Student: A loop histidine stands out at this site, beside a patch of nonpolar side chains. What protein is it in?

Tutor: Methylated-DNA--protein-cysteine methyltransferase, from Alphaproteobacteria. The structures here are models, so every effect on binding is a prediction too.

Student: Here is the target: MIAAMPQLAFNSPIGPLALFEADGAIVAVDWGFLPENDETPLLLKARDQLEEYFDGKRTTFDLPLAPHGTAFQQKVWAALARIPFGQTKSYGELAEELGTAARALGGACGRNPIPVIIPCHRVLAANGAMGGYSGIDGIETKEFLLRHEGVPVK

And the starting minibinder, our working design: SEAERIVEDFLANRGEYRALVERSDPDEEAYRRLERMIEERLGEVDYEDLARELLRAMAEAASRGESLDFQFLLLAYRIAKRAYERSQ

Structure prediction before any mutation:
Amino acid sequence: MIAAMPQLAFNSPIGPLALFEADGAIVAVDWGFLPENDETPLLLKARDQLEEYFDGKRTTFDLPLAPHGTAFQQKVWAALARIPFGQTKSYGELAEELGTAARALGGACGRNPIPVIIPCHRVLAANGAMGGYSGIDGIETKEFLLRHEGVPVK
Amino acid sequence: SEAERIVEDFLANRGEYRALVERSDPDEEAYRRLERMIEERLGEVDYEDLARELLRAMAEAASRGESLDFQFLLLAYRIAKRAYERSQ
């Protein structure tokens, strides 16, 4: 039996989202539909939680995540995960907390394999400016997510 | 399969694109070279076959804890998907 990566796509207010599972954890989120879809218990749970998030009924996720990356990248992603719904931090603030340069932090944010669930959209440039969103969906998606969470966007 | 061989070639050449997955500041020229290479391969095999093999290789990389390979394959998958969608 050839093992496939279990995967499930569904519609969302930011377009089709695709979830990917490996070894009992969510390992990636991407945009777009999939040629095949799998209804594993984890993928269904993740879809349900994301639907609840977009419906305004959920502000935190209770899912096993395994974001693959370097030790530095994982440190950054863990710090992102601690930013609460409806709150933001600047790239500079997070960089200072982690003892790194803001540019290095921004790069790690852009490499986030599990966007939305790991909330890279909650990081802003100085003075609350949007900055970048190097995910597949770009700045428009970041603005939507922030407005959805009640964060004023310029 | 042809898709398997293409993905093996991607992995054999991943060192050329190391900056795209390890560095904080992506090398835009390397990214565009990877895009062109993937677009060429999409002219040789069906997207669904290539996507399926990329995802299978990602699952293997995840199982082995090969985080850089996983990141590279995810990037290649995302590029292939966007290129395919533009061609619709």

What happens with A to V at position 51 and A to Q at position 59, in binder helix 3?

Tutor: The modelled interaction holds about steady, so neither is kept. V51 reaches target P35, and Q59 adds target I2 to alanine's contact with M5, without apparent benefit.

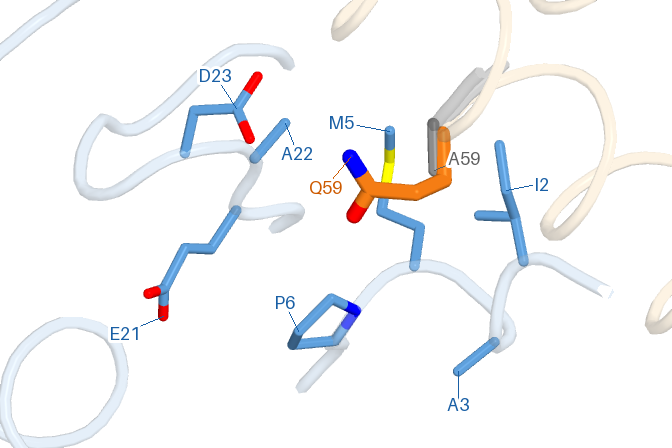
A to Q at position 59 near target I2 and M5, with the old side chain gray, the new one orange and target residues blue. Each close-up shows one of several predicted models, with close polar atoms joined by dashes; a bond that most other predictions lack is treated as absent in the text.

Student: And A to Q at position 59 with R to N at position 78, in helix 4?

Tutor: That is expected to hurt. R78 forms a salt bridge with target D30, hydrogen-bonds to the V29 backbone and touches I136; short, neutral asparagine only grazes D30. Since Q59 was tolerated before, N78 is the likelier cause.

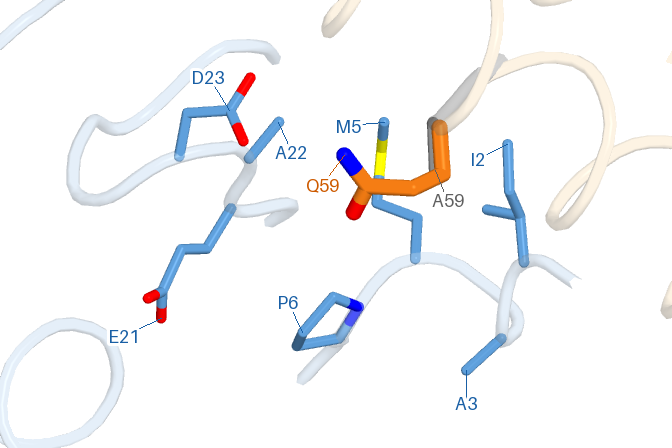
A to Q at position 59, beside target I2, M5 and A22.

Student: S to W at position 63, in helix 3, with F to Y at position 70, in helix 4?

Tutor: The modelled interaction gets much weaker, with no reliable bound structure. Originally S63 brushes target D23, while F70 rests against target V27 and H68, the loop histidine. Either larger side chain might crowd the interface.

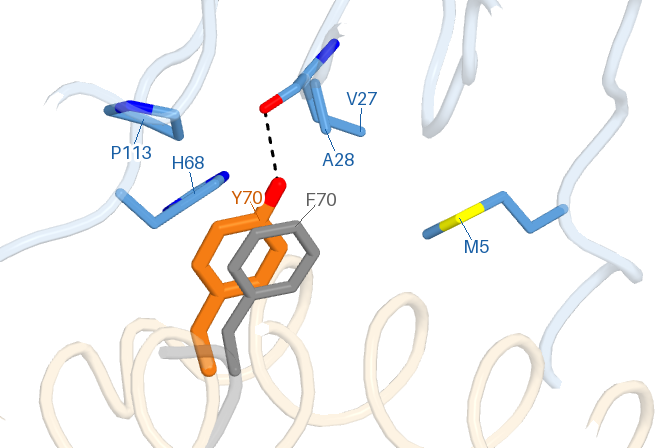
F to Y at position 70, near target V27 and H68.

Student: What about S to Y at position 24, in a binder loop, with F to Y at position 70?

Tutor: Expect this to hurt badly. S24 normally sits against target A104, but this design cannot be placed with confidence, leaving no new contacts to interpret.

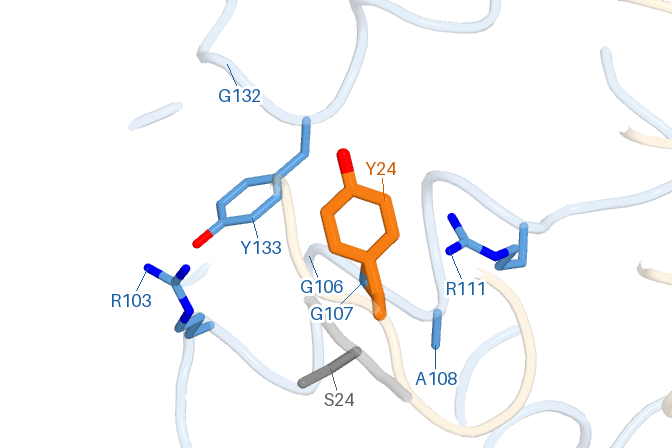
S to Y at position 24, near target R103, G107 and R111.

Student: S to M at position 24 and F to I at position 70?

Tutor: The modelled interaction weakens. M24 touches target F72 instead of A104, and backbone hydrogen bonds to target Q73 and R111 disappear. I70 keeps target H68 but loses V27, perhaps because it lacks the ring's reach.

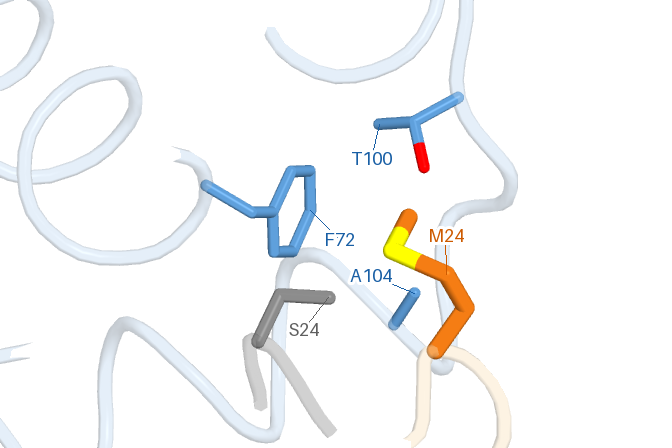
S to M at position 24 near target F72 and A104, with the old binder overlaid on the new pose.

Student: Suppose we combine A to Q at position 59 and F to Y at position 70.

Tutor: A large loss of binding is predicted, and no dependable pose emerges. Given Q59's earlier tolerance, suspicion falls on tyrosine, whose hydroxyl may lack room or a partner near target V27.

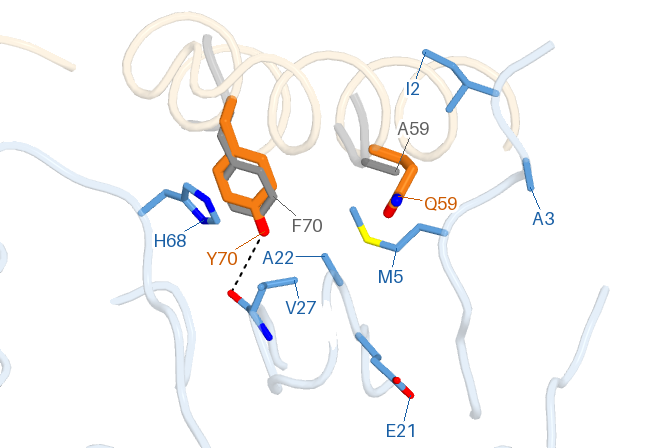
F to Y at position 70 and A to Q at position 59, around target M5, V27 and H68.

Student: S to H at position 24, with R to K at position 82 in helix 4?

Tutor: Little change is expected, so the working design stays. H24 keeps target A104 and adds R103, while neither side chain at 82 holds a steady contact.

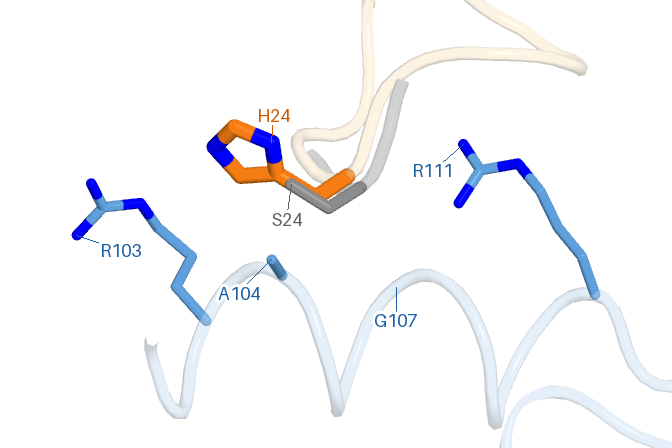
S to H at position 24, beside target R103 and A104.

Student: L to F at position 55, in helix 3, with R to M at position 78?

Tutor: Together they are expected to hurt. F55 retains target F20 but trades M5 for Q7. M78 still touches target D30, yet cannot form arginine's salt bridge, so lost charge may contribute.

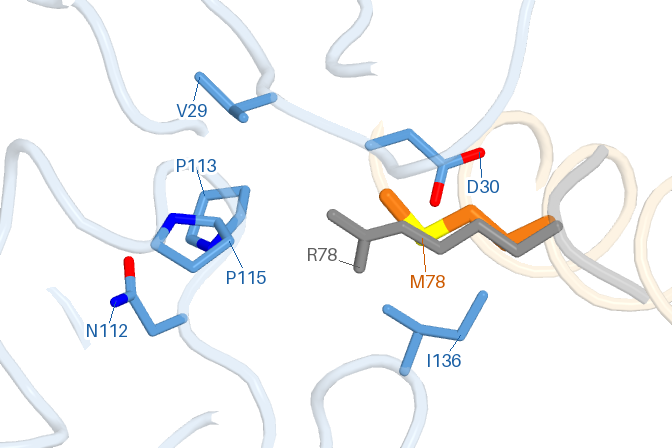
R to M at position 78, near target V29, D30 and I136.

Student: V to I at position 21, in helix 1, and K to N at position 81, in helix 4?

Tutor: The modelled interaction becomes far weaker. I21 preserves the backbone hydrogen bond to target Q73. K81, however, donates hydrogen bonds to the backbone of target W31 and F33, which N81 hardly reaches. Asparagine is probably too short.

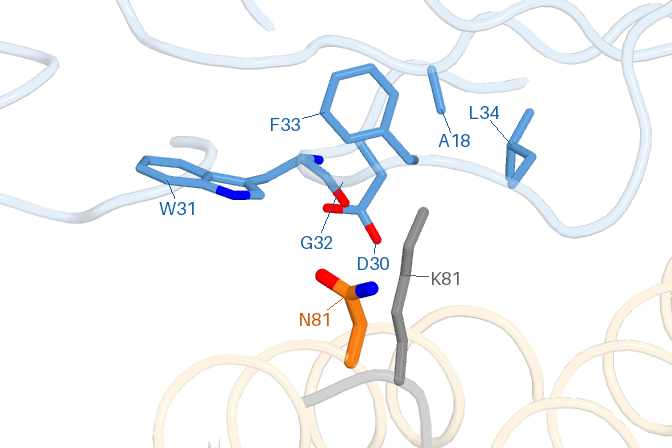
K to N at position 81, beside target W31, G32 and F33.

Student: How about M to F at position 58, in helix 3, and R to Q at position 82?

Tutor: The pair is expected to hurt. F58 adds target V27 and A28 to methionine's contact with M5, and Q82 skims target I136. Binder E48 and S67 lose contacts, but the cause of the decline is unclear.

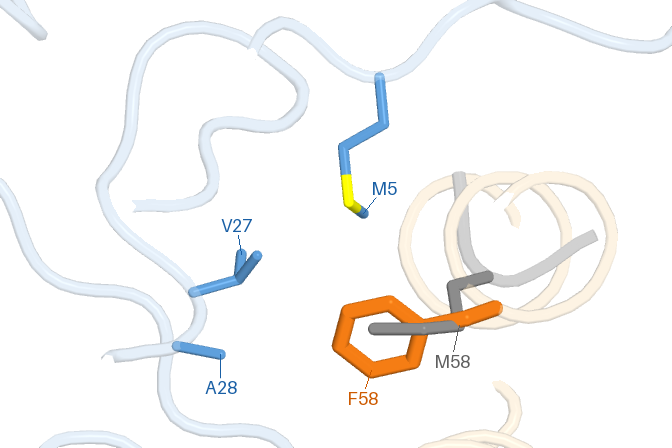
M to F at position 58, among target M5, V27 and A28.

Student: L to Q at position 55 and K to E at position 81?

Tutor: Predicted binding falls sharply. Q55 hydrogen-bonds to target Q7 and keeps F20, but leaves M5. E81 lies against target W31 and G32 without lysine's hydrogen bonds. A carboxylate cannot donate to backbone carbonyls, and target D30 may repel it.

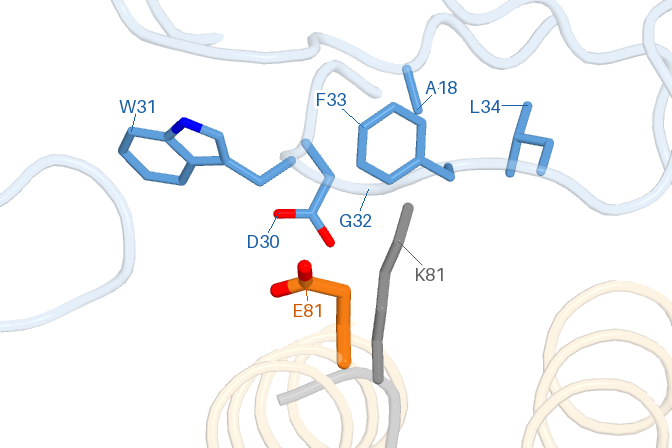
K to E at position 81, near target D30, W31 and G32.

Student: L to F at position 20, in helix 1, with F to Q at position 70?

Tutor: This should hurt greatly, and the predicted placement is unreliable. L20 originally bonds to target R111 through its backbone. Polar glutamine may be a poor replacement for the ring against target V27, though the effects cannot be separated.

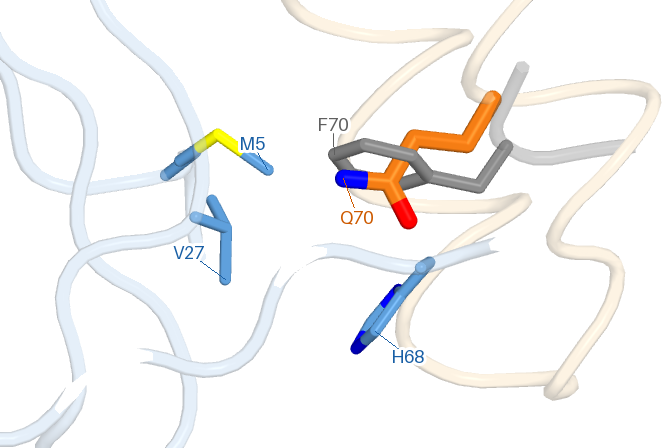
F to Q at position 70, near target M5, V27 and H68.

Student: F to Y at position 70 plus L to Y at position 74, one helical turn along?

Tutor: Here the modelled interaction is much weaker, without a credible pose. L74 normally nestles against target A28 and P113, a nonpolar spot that may not suit tyrosine. But Y70 has accompanied such losses before, so Y74's role is uncertain.

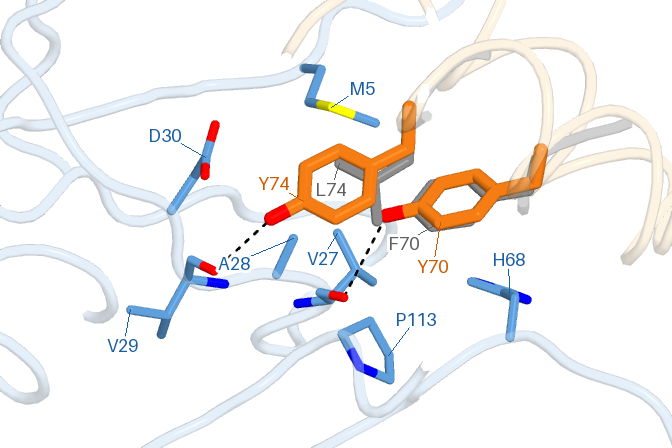
F to Y at position 70 and L to Y at position 74, near target V27, A28, H68 and P113.

Student: A to I at position 59 and K to L at position 81?

Tutor: They are expected to hurt severely, and no trustworthy complex results. Leucine's side chain cannot supply K81's hydrogen bonds, and isoleucine, branched near its backbone, might fit awkwardly beside target M5.

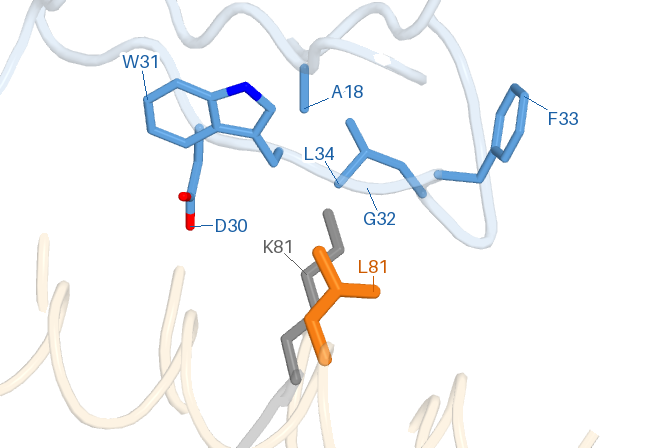
K to L at position 81, near target W31, G32 and F33.

Student: R to N at position 52, in helix 3, and Q to T at position 71, in helix 4?

Tutor: The modelled interaction weakens greatly. N52 gives up arginine's salt bridge with target E36. T71 scarcely meets target H68, whose backbone Q71 hydrogen-bonds to, probably because threonine is shorter.

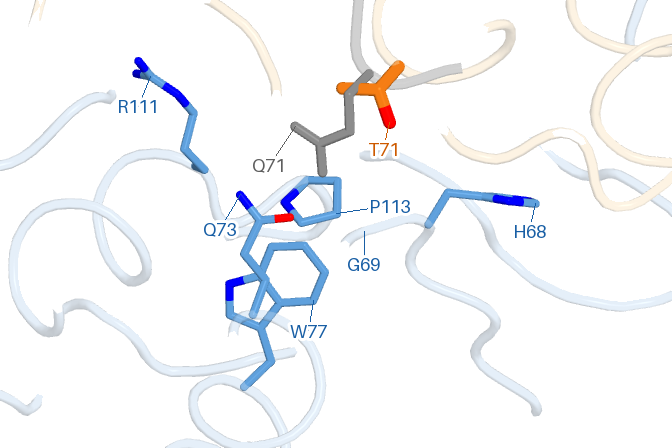
Q to T at position 71, near target H68, G69 and Q73.

Student: R to E at position 52 and R to K at position 78?

Tutor: These are expected to help, and both enter the working design. E52 has no steady contact, so the bridge to target E36 is dispensable here. K78 touches target D30 and stays positive, but lacks arginine's salt bridge and backbone bond. Elsewhere, binder P26 meets target R103, Y31 meets R111 and F70 meets M5, while backbone bonds to target Q73 and R111 vanish. That rearrangement may matter, though neither substitution earns credit alone.

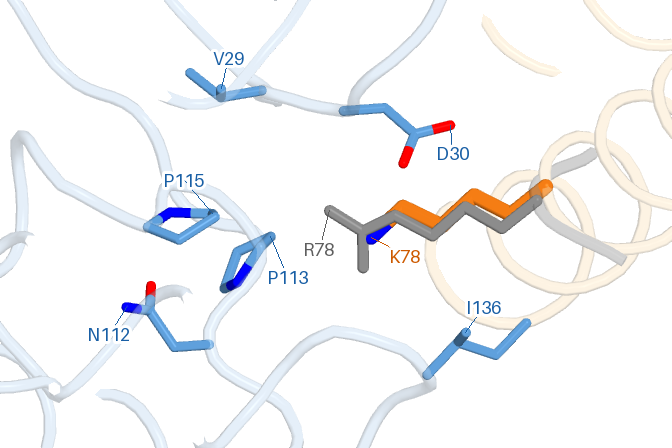
R to K at position 78, near target V29, D30 and I136.

Student: From there, A to L at position 59 and I to T at position 79, in helix 4?

Tutor: The modelled interaction gets stronger, and both are kept. A59 touches target A4 and M5; L59 touches M5 and A22, plausibly filling nonpolar space better. Position 79 has no steady contact either way, and binder R82 loses a salt bridge it had acquired with target D30. Leucine is the tempting explanation, but it is not isolated.

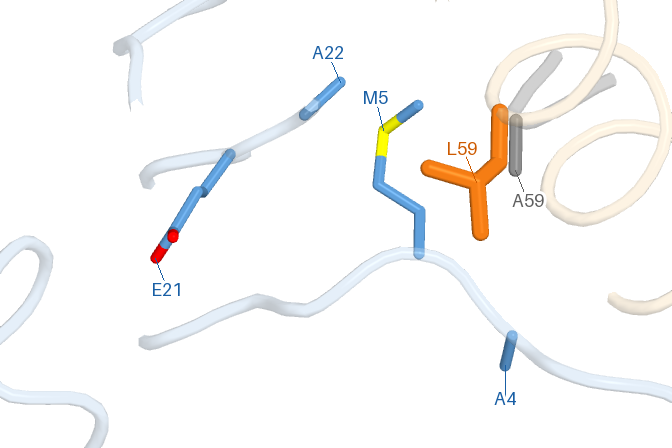
A to L at position 59, beside target A4, M5 and A22.

Student: Which design is best overall?

Tutor: That one, carrying E52, L59, K78 and T79. Its interface is confidently modelled, and predicted binding is far stronger than at the start: SEAERIVEDFLANRGEYRALVERSDPDEEAYRRLERMIEERLGEVDYEDLAEELLRAMLEAASRGESLDFQFLLLAYKTAKRAYERSQ

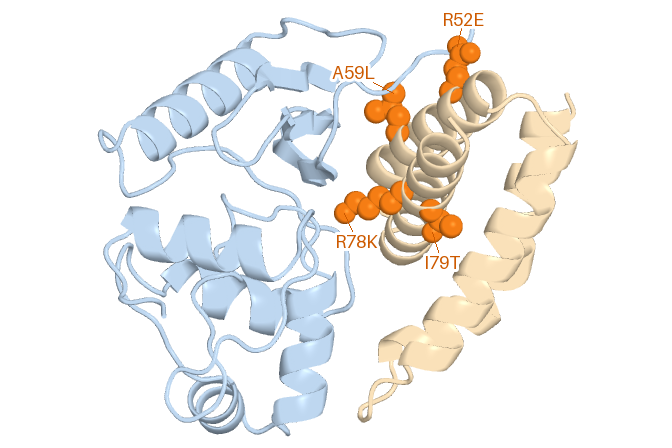
The final complex, target pale blue and binder pale orange, with side chains that differ from the start as orange spheres.

Student: So what does this target want?

Tutor: The predictions favor a nonpolar core from binder helices 3 and 4: L55 on target F20, M58 and L59 on M5, F70 against M5, V27 and H68, and L74 on A28. Around it, they favor Q71 reaching the target H68 backbone, a positive side chain at 78 beside target D30, and K81 bonding to target D30 and the W31 backbone. Binder D25 and E28 pair with target R103 and R111.

Although substitutions came in pairs, the pattern argues against replacing F70, especially with tyrosine, replacing K81, shortening Q71 or making position 78 neutral. Extra contacts alone do not promise stronger predicted binding.